Substitutions in an antibody against a bacterial DUF3151 protein

The target was a bacterial protein containing a DUF3151 domain, and the binder was an antibody Fv, made of heavy-chain and light-chain variable domains.

Target sequence: MAKDPSDVSAPDQENAGEGVVLADSSVISALSAQGREHFNDVAKDHLNSPLVWALLAEGALLTGSESSDMAAYSYASTGVFLGRQLLEEAGWEPGDTLLWQHLPNQGLIRAMRARAQAARRLGAEEESTQLWADLEELCPDLPQ

Starting design: VH: EVQLQQSGAELVKAGASVKLSCPASGLSSTNPYMHWVKQRPEQGLEWIGRINMESGETKFDPKFQGKATITADTSSNTAYLQLSSLTSEDTAVYYCARKARNVFAYWGQGTTLTVSS VL: DIQMTQSSSSFSVSLGDRVTITCKATEDIYKQLAWYQQKPGSAPRLLISGASTLQTGVPSRFSGSGSGKDYTLSITSLQTEDVATYYCQQALKNPSTFGGGTKLEIK

The predicted pose of the binder on its target:
Amino acid sequence: MAKDPSDVSAPDQENAGEGVVLADSSVISALSAQGREHFNDVAKDHLNSPLVWALLAEGALLTGSESSDMAAYSYASTGVFLGRQLLEEAGWEPGDTLLWQHLPNQGLIRAMRARAQAARRLGAEEESTQLWADLEELCPDLPQ
Amino acid sequence: EVQLQQSGAELVKAGASVKLSCPASGLSSTNPYMHWVKQRPEQGLEWIGRINMESGETKFDPKFQGKATITADTSSNTAYLQLSSLTSEDTAVYYCARKARNVFAYWGQGTTLTVSS
Amino acid sequence: DIQMTQSSSSFSVSLGDRVTITCKATEDIYKQLAWYQQKPGSAPRLLISGASTLQTGVPSRFSGSGSGKDYTLSITSLQTEDVATYYCQQALKNPSTFGGGTKLEIK
């Protein structure tokens, strides 16, 4: 089946809904129900969620001081650790994708992105470059 | 183009051991895993475990711990399933299979094992 | 572990029928469900992933649907080559678990 050359931006349109899906959906439901202004209350009930830690890391990066960048690195690393456990539980194998379009996947993806960003600001250039490479391979539909 | 060419049927006495083979070709260079699945006529399909064929690292369903051993020979791209202390419960068809996106996309033809008393 | 139940072990069917096979999980599997076809003497063949995504080479008369705990495989206008046993599998968590199978038999 030949695709229109203008449509090659999506790597596999027939299978766009496929990919591993992580078990990180309960925090999304809680945030929807209670509102993001109640994030701290929701976060306390979902400390094992990669998304909770990704959001904390993203918030710390917005502050932009060296100490908040250190906090972002720590929060993001916690999110990555928890997200890799979910990856193993989901049966992810090398070569499988973790698509952004599946909301439960966004916790790990955002934690990896935040960790790469924090690492760059803190001078850990090799770690940052490796994390971005890992993320590009894992998540082909990551928004620019 | 993935081909999983399993070894032929086995008839083995209870109490013995057997080693089933799964020579593979056309495998992805990025995914080194091979899975084994058991099928009994009345009990359906059960996942046994998997091996990373490059590192030798394995993972098993707990109910097959001590029953099953999975090994690999990277030079021949062959995975092996060894079953020990065979009983009538081990009579089944055994498949090697590969996952993609947590579903079993590629299957060997199966090896029938019959355990006689 | 997530258990998968196919309530009917077999159906008597006629060529040309619309056939619906059901599968139920013990917990929400978020559409992470596969369907397999198995003919006697052959390995299972993956038909559908993600509850509704047909694999390449699978006839369009097959379709899948469902959400939460409840999923279906439908075959419109049954053909002779569709006589087989059909298994569902949850693809959410290890260990991979399968339904008990539903065998289609011609009347």
């Amino acid at each position: 089946m030949a695709k229109d050359p203008s449509d090659v931006s999506a790597p596999d349109q027939e299978n766009a809904g496929e990919g591993v899906v992580l078990a990180d959906s309960s925090v999304i439901s809680a945030l929807s129900a209670q509102g993001r202004e109640h994030f701290n209350d929701v976060a306390k009930d979902h400390l094992n969620s990669p998304l909770v830690w990704a959001l904390l890391a993203e918030g710390a990066l917005l502050t932009g001081s060296e100490s908040s960048d250190m906090a972002a690195y720590s929060y993001a690393s916690t999110g990555v650790f928890l997200g890799r456990q979910l990856l193993e539980e989901a049966g992810w194998e090398p070569g499988d994708t973790l698509l952004w379009q599946h909301l439960p996947n966004q916790g790990l993806i955002r934690a990896m992105r935040a960790r790469a960003q924090a690492a760059r600001r803190l001078g850990a250039e090799e770690e940052s470059t490796q994390l971005w490479a890992d993320l590009e391979e894992l998540c082909p539909d990551l928004p620019q | 183009e993935v081909q999983l060419q399993q070894s032929g049927a086995e008839l083995v006495k209870a109490g013995a051991s057997v080693k089933l083979s799964c020579p593979a070709s056309g495998l992805s260079s990025t995914n080194p895993y091979m899975h084994w699945v058991k099928q009994r006529p009345e009990q359906g399909l059960e996942w046994i475990g998997r091996i990373n064929m490059e590192s030798g690292e394995t993972k098993f369903d707990p109910k097959f711990q001590g029953k099953a051993t999975i090994t690999a020979d990277t030079s021949s791209n062959t995975a092996y399933l060894q079953l020990s202390s065979l009983t009538s419960e081990d009579t089944a068809v055994y498949y090697c299979a590969r996952k993609a996106r947590n579903v079993f996309a590629y299957w060997g033809q199966g090896t029938t094992l019959t355990v006689s008393s | 572990d997530i258990q998968m139940t196919q309530s009917s072990s077999s159906f008597s069917v006629s060529l040309g029928d619309r056939v619906t096979i059901t599968c139920k999980a013990t917990e929400d599997i978020y559409k992470q469900l596969a369907w397999y076809q198995q003919k006697p003497g052959s390995a299972p063949r993956l038909l559908i992933s993600g509850a509704s995504t047909l694999q390449t080479g699978v006839p369009s008369r097959f379709s899948g649907s469902g959400s939460g705990k409840d999923y279906t495989l439908s075959i419109t206008s049954l053909q002779t080559e569709d006589v087989a046993t059909y298994y569902c599998q949850q693809a959410l968590k290890n260990p991979s678990t399968f339904g008990g199978g539903t065998k289609l038999e011609i009347k």

The site comprised two largely looped stretches of the target, Ala16 to Ser25 and Glu88 to Thr97, with His102 nearby. Numbering runs sequentially along each chain, and residues given without a chain label belong to the target. All structures and binding effects described here were computed, not measured. Each candidate was built on, and compared with, the best design so far, called the working design.

1. The first candidate had glutamine in place of heavy-chain Tyr33, which packed against Glu93 and Pro94, and leucine in place of light-chain Asn94, which hydrogen-bonded to the backbone of Glu88 and Glu89. With these introduced, predicted affinity fell, and both were dropped. The glutamine no longer reached Pro94, and the leucine met Gly91 but lost the Glu88 bond. Either loss may have outweighed a new salt bridge from heavy-chain Arg50 to Glu93.

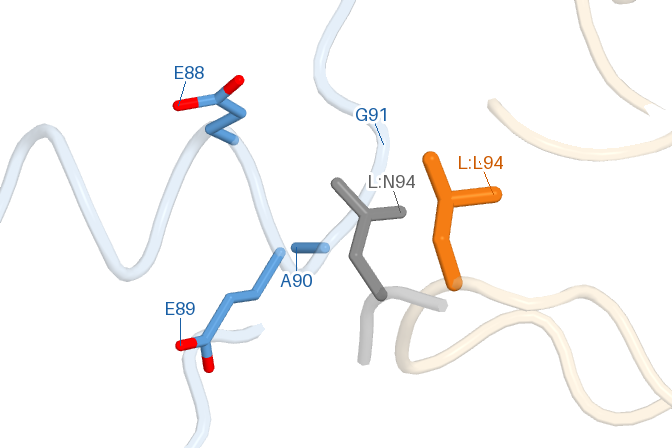
Leucine (orange) in place of light-chain Asn94 (gray), beside target Glu88 to Gly91 (blue). Only one of the repeated predictions is pictured each time, with dashes for its possible hydrogen bonds; only those that persist from model to model count as bonds in the text.

2. Tyrosine was put in place of heavy-chain His35, a hydrogen-bond partner of Glu93, and histidine in place of light-chain Lys93, which grazed Glu89. Once this was done, the binder was expected to grip far more loosely, and the pair was discarded. No reliable arrangement of the complex emerged. The larger tyrosine may have fitted poorly beside Glu93, though no contacts were available to confirm it.

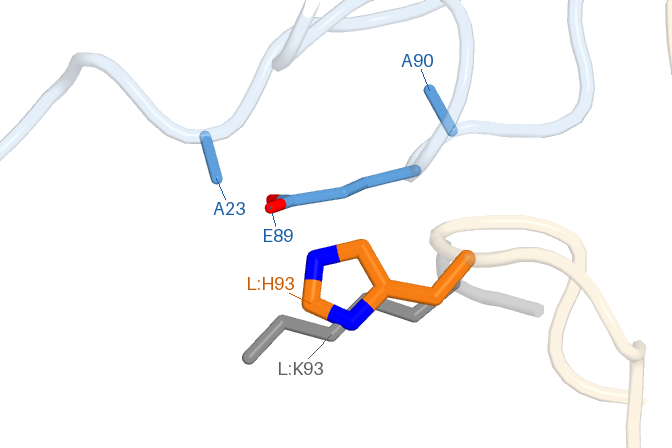
Histidine in place of light-chain Lys93, overlaid on the earlier pose near target Glu89 and Ala90.

3. This candidate carried arginine in place of heavy-chain Ala100, which brushed Asp96, and tyrosine in place of light-chain Leu92, which lay lightly against Val21, Glu89 and Ala90. It was predicted to bind more tightly and became the working design. The tyrosine packed against Val21 and Ala23, while the arginine only skimmed Glu14. Better coverage of a hydrophobic patch, or added positive charge near an acidic surface, could explain the gain.

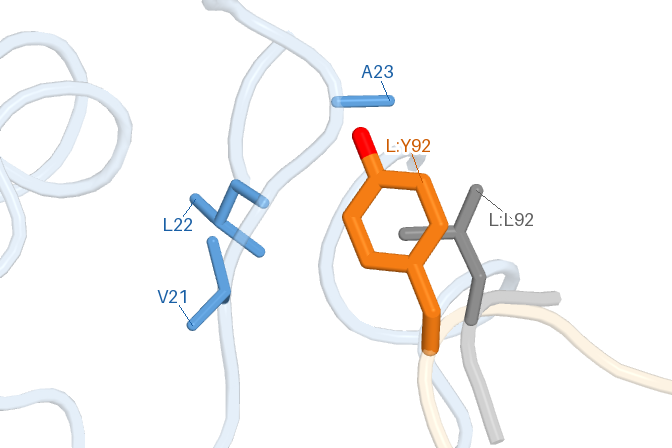
Tyrosine in place of light-chain Leu92, beside target Val21, Leu22 and Ala23.

4. Tryptophan went in place of light-chain Thr53, which now scarcely met Glu18, and lysine in place of light-chain Asn94, the partner of the Glu88 and Glu89 backbone. With these introduced, computed affinity fell sharply, and neither was kept. The complex could not be placed with confidence. A bulky ring or the loss of the hydrogen-bonding amide might have been responsible.

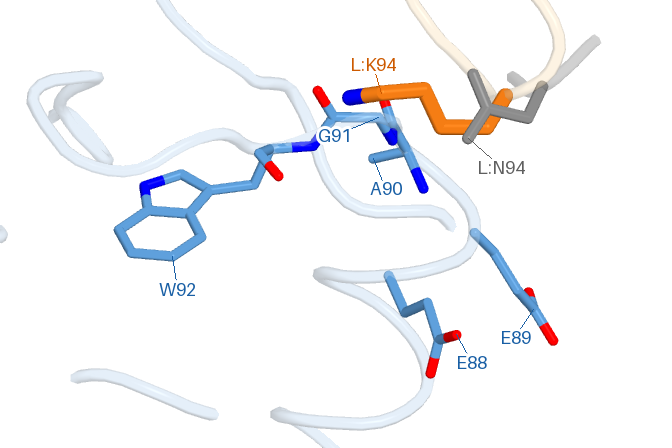
Lysine in place of light-chain Asn94, overlaid on the earlier pose near target Glu88 to Trp92.

5. Asparagine was tried in place of heavy-chain Arg101, which packed against Asn15 and Glu18 and made a backbone hydrogen bond to Asp96, with tyrosine in place of light-chain Thr53, at the edge of Glu18. The modelled grip tightened, and both were carried forward. The asparagine kept the Asp96 bond, packed against Gly19 and Asp96, and hydrogen-bonded to the Thr97 backbone. The tyrosine lay on Gly17. An amide suits exposed backbone and a flat ring can rest on glycine, so either may have helped.

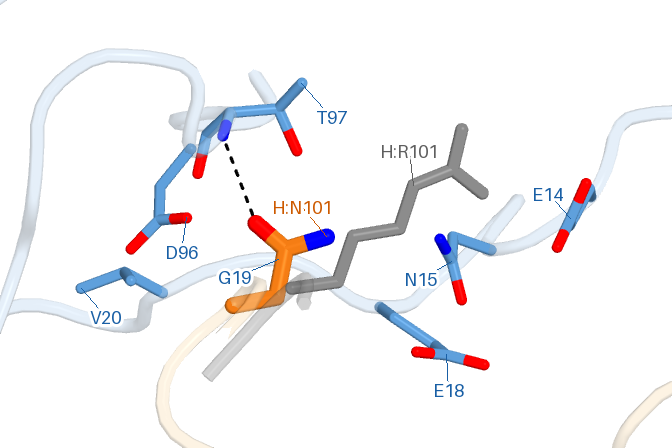
Asparagine in place of heavy-chain Arg101, among target Asn15, Glu18, Gly19, Asp96 and Thr97.

6. Asparagine in place of heavy-chain Tyr33, the ring against Glu93 and Pro94, was combined with glutamate in place of light-chain Gln32, which rested on Val21. The candidate was predicted to bind far more loosely and was set aside. In a different pose, the asparagine hydrogen-bonded to Glu93 and the Gly91 backbone, while the glutamate found no lasting partner. Lost ring packing and extra negative charge facing an acidic site were both plausible causes.

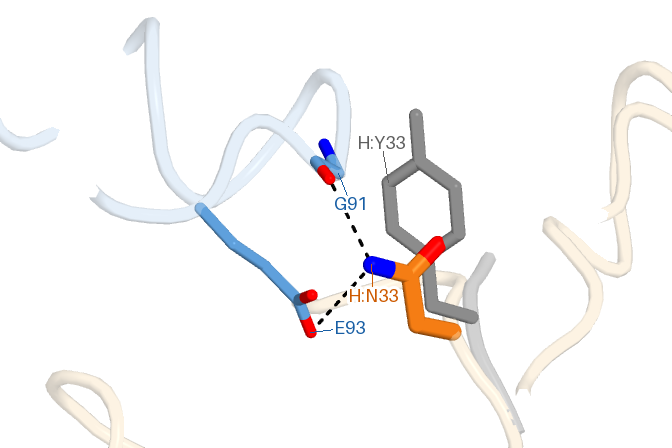
Asparagine in place of heavy-chain Tyr33 near target Gly91 and Glu93, with the old binder overlaid on the new pose.

7. Aspartate went in place of heavy-chain Asn102, which hydrogen-bonded to the Ala90 backbone and packed against Gly91, and threonine in place of light-chain Tyr92, which covered Val21 and Ala23. With these introduced, predicted affinity dropped steeply, and the working design stood. No dependable pose was found. Aspartate cannot donate a side-chain hydrogen bond to a backbone carbonyl, and threonine offers much less surface than tyrosine, so both could have contributed.

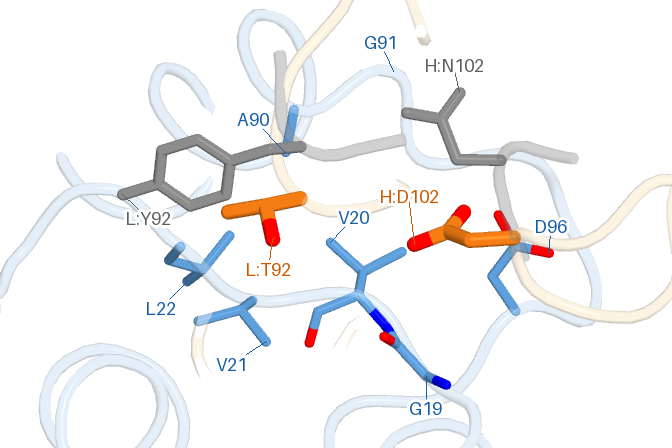
Aspartate in place of heavy-chain Asn102 and threonine in place of light-chain Tyr92, near target Val21, Ala90 and Gly91.

8. This candidate had arginine in place of heavy-chain Lys99, which packed against Glu93, and threonine back in place of light-chain Tyr53, which lay on Gly17. It was expected to grip about as tightly as the working design and was not adopted. The arginine formed a salt bridge with Glu93 and bonded to the Gly91 backbone, and the threonine hydrogen-bonded to Glu18. The pose shifted, bringing heavy-chain Arg98 into a salt bridge with Glu14 but costing light-chain Asn94 its Glu88 bond. Gains and losses perhaps cancelled.

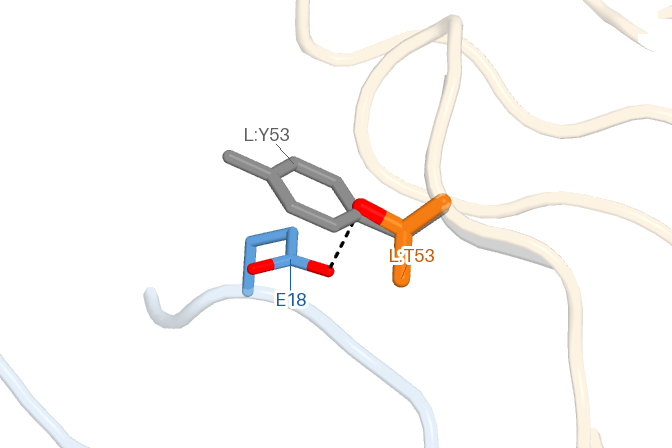
Threonine in place of light-chain Tyr53 beside target Glu18, with the old binder overlaid on the new pose.

9. Arginine in place of heavy-chain Lys99, the neighbor of Glu93, was next paired with valine in place of light-chain Thr56, which had no stable target contact. Predicted binding matched that of the working design, which was retained. The arginine again engaged Glu93 and Gly91, and the valine stayed clear of the target. Lysine and arginine therefore seemed to serve about equally well here.

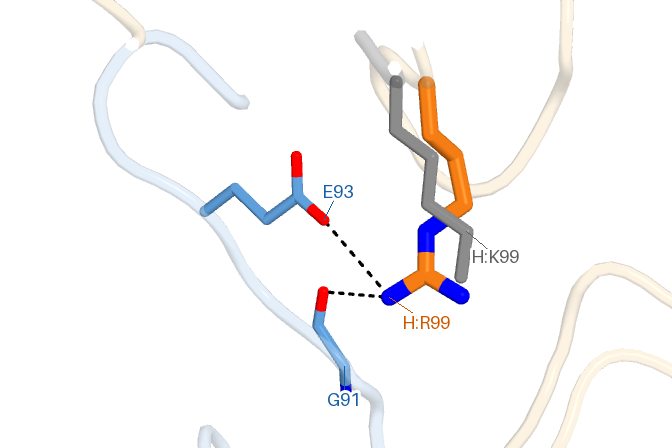
Arginine in place of heavy-chain Lys99, beside target Gly91 and Glu93.

10. Glutamate was put in place of heavy-chain Arg100, now just touching Asp96, and aspartate in place of heavy-chain Asn102, the partner of Ala90 and Gly91. With these introduced, computed affinity fell greatly, and both were rejected. No credible pose remained. Making this loop markedly more negative probably set it against the target's own carboxylates.

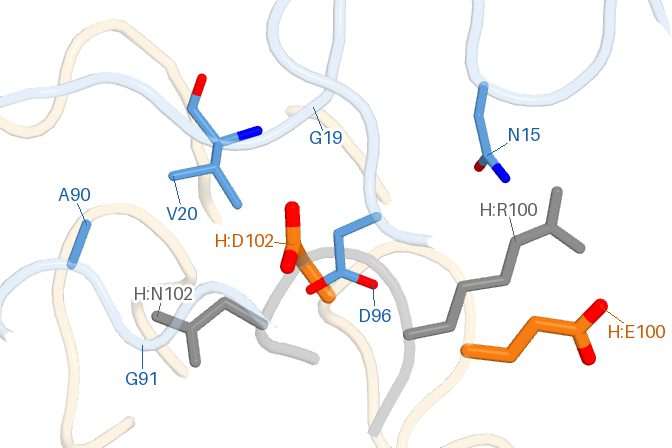
Glutamate in place of heavy-chain Arg100 and aspartate in place of heavy-chain Asn102, overlaid on the earlier pose near target Ala90, Gly91 and Asp96.

11. Glutamine went in place of heavy-chain Asn101, which contacted Gly19, Asp96 and Thr97, and arginine in place of light-chain Gln32, which rested on Val21. Once these were made, the binder was predicted to grip more tightly, and it became the working design. The glutamine kept the backbone bonds to Asp96 and Thr97 and also bonded to the Thr97 side chain. The arginine hydrogen-bonded to the backbone of Gly17 and Gly19 and packed along Val20 and Val21. Longer reach probably helped, though the two effects could not be separated.

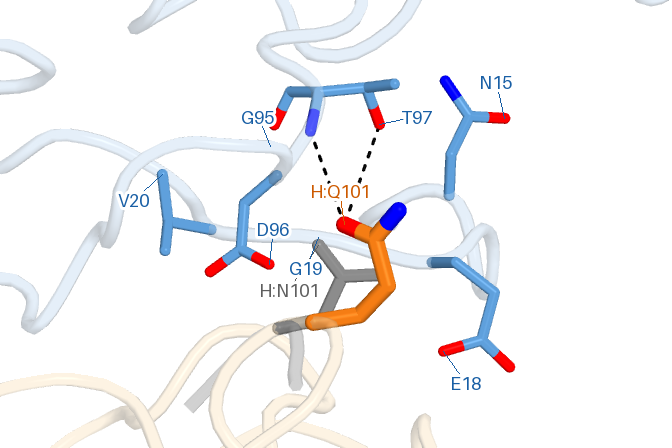
Glutamine in place of heavy-chain Asn101, near target Gly19, Asp96 and Thr97.

12. This candidate carried tyrosine in place of heavy-chain Asn31, which hydrogen-bonded to Glu93, and threonine in place of heavy-chain Gln101, which held Asp96 and Thr97. It was predicted to bind more loosely and was not pursued. In a shifted pose, the tyrosine lay on Gly95, and the threonine met Gly19 and kept the Asp96 backbone bond. The lost bonds to Glu93 and Thr97 likely outweighed a new salt bridge from light-chain Arg32 to Glu18.

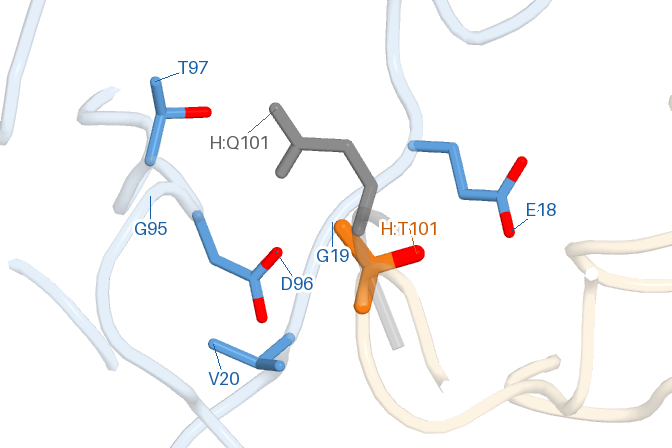
Threonine in place of heavy-chain Gln101, near target Gly19, Asp96 and Thr97.

13. Lysine was tried in place of heavy-chain Tyr33, which packed against Glu93 and Pro94, with histidine in place of light-chain Tyr30, which packed against Val21 and hydrogen-bonded to Ser25. With these introduced, modelled affinity fell a long way, and both were abandoned. The lysine formed salt bridges with Glu18 and Asp96, but the histidine held no steady contact. The pose shifted, and heavy-chain Asn31 and Lys99 left Glu93. Charge pairing apparently could not make up for the missing tyrosines.

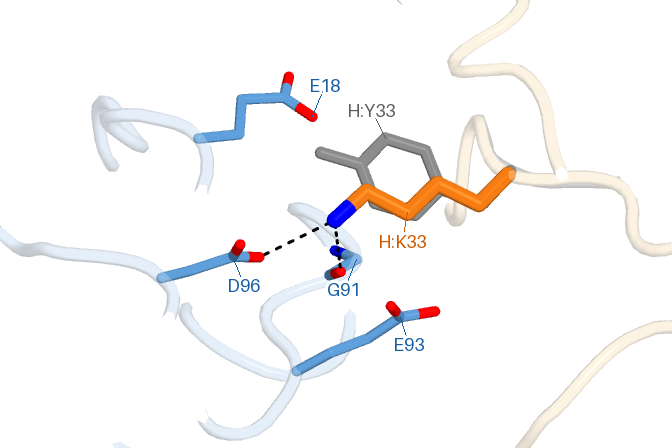
Lysine in place of heavy-chain Tyr33 among target Glu18, Gly91, Glu93 and Asp96, with the old binder overlaid on the new pose.

14. Threonine went in place of light-chain Ser52, which had no lasting target contact, and glutamine in place of light-chain Asn94, which bonded to the Glu88 and Glu89 backbone. The expected grip was about the same, so the working design was unchanged. The threonine stayed out of contact, and some packing on Val20 was lost elsewhere. The glutamine preserved the backbone bonds, suggesting that either amide could serve.

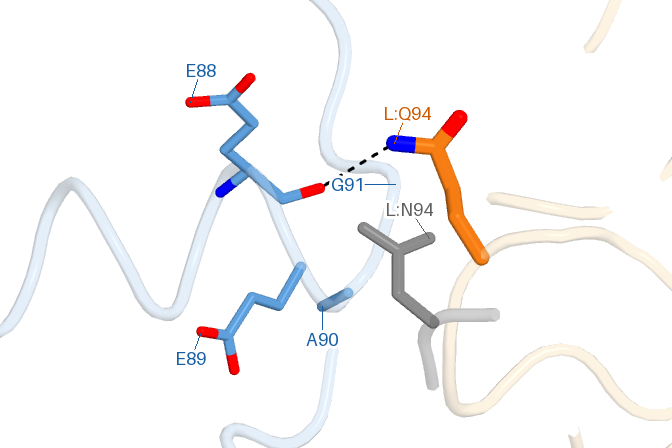
Glutamine in place of light-chain Asn94, beside target Glu88 to Gly91.

Candidate 11 was the best overall, with a confidently modelled interface and far better predicted binding than the starting design. It carried heavy-chain Arg100 and Gln101 and light-chain Arg32, Tyr53 and Tyr92.

Final design: VH: EVQLQQSGAELVKAGASVKLSCPASGLSSTNPYMHWVKQRPEQGLEWIGRINMESGETKFDPKFQGKATITADTSSNTAYLQLSSLTSEDTAVYYCARKRQNVFAYWGQGTTLTVSS VL: DIQMTQSSSSFSVSLGDRVTITCKATEDIYKRLAWYQQKPGSAPRLLISGASYLQTGVPSRFSGSGSGKDYTLSITSLQTEDVATYYCQQAYKNPSTFGGGTKLEIK

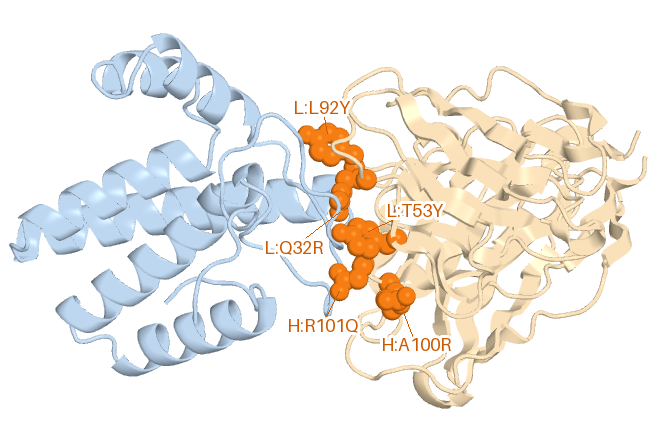
The final complex, with the target pale blue, the binder pale orange and side chains differing from the start as orange spheres.

Because substitutions came in pairs, preferences at single positions remain inferences. The predictions favored tyrosine at heavy-chain 33 against Glu93 and Pro94, and at light-chain 30 and 92 around Val21. They favored surrounding Glu93 with heavy-chain Asn31, His35 and lysine or arginine at heavy-chain 99, while heavy-chain Lys59, never varied, paired with Glu88. Exposed target backbone was best met by hydrogen-bond donors: glutamine at heavy-chain 101, asparagine at heavy-chain 102, either amide at light-chain 94 and arginine at light-chain 32. Light-chain 53 appeared to accept tyrosine or threonine. The predictions argued against adding acidic residues at heavy-chain 100 and 102 or light-chain 32, and against giving up the tyrosines that packed on Pro94 and Val21, even in exchange for salt bridges.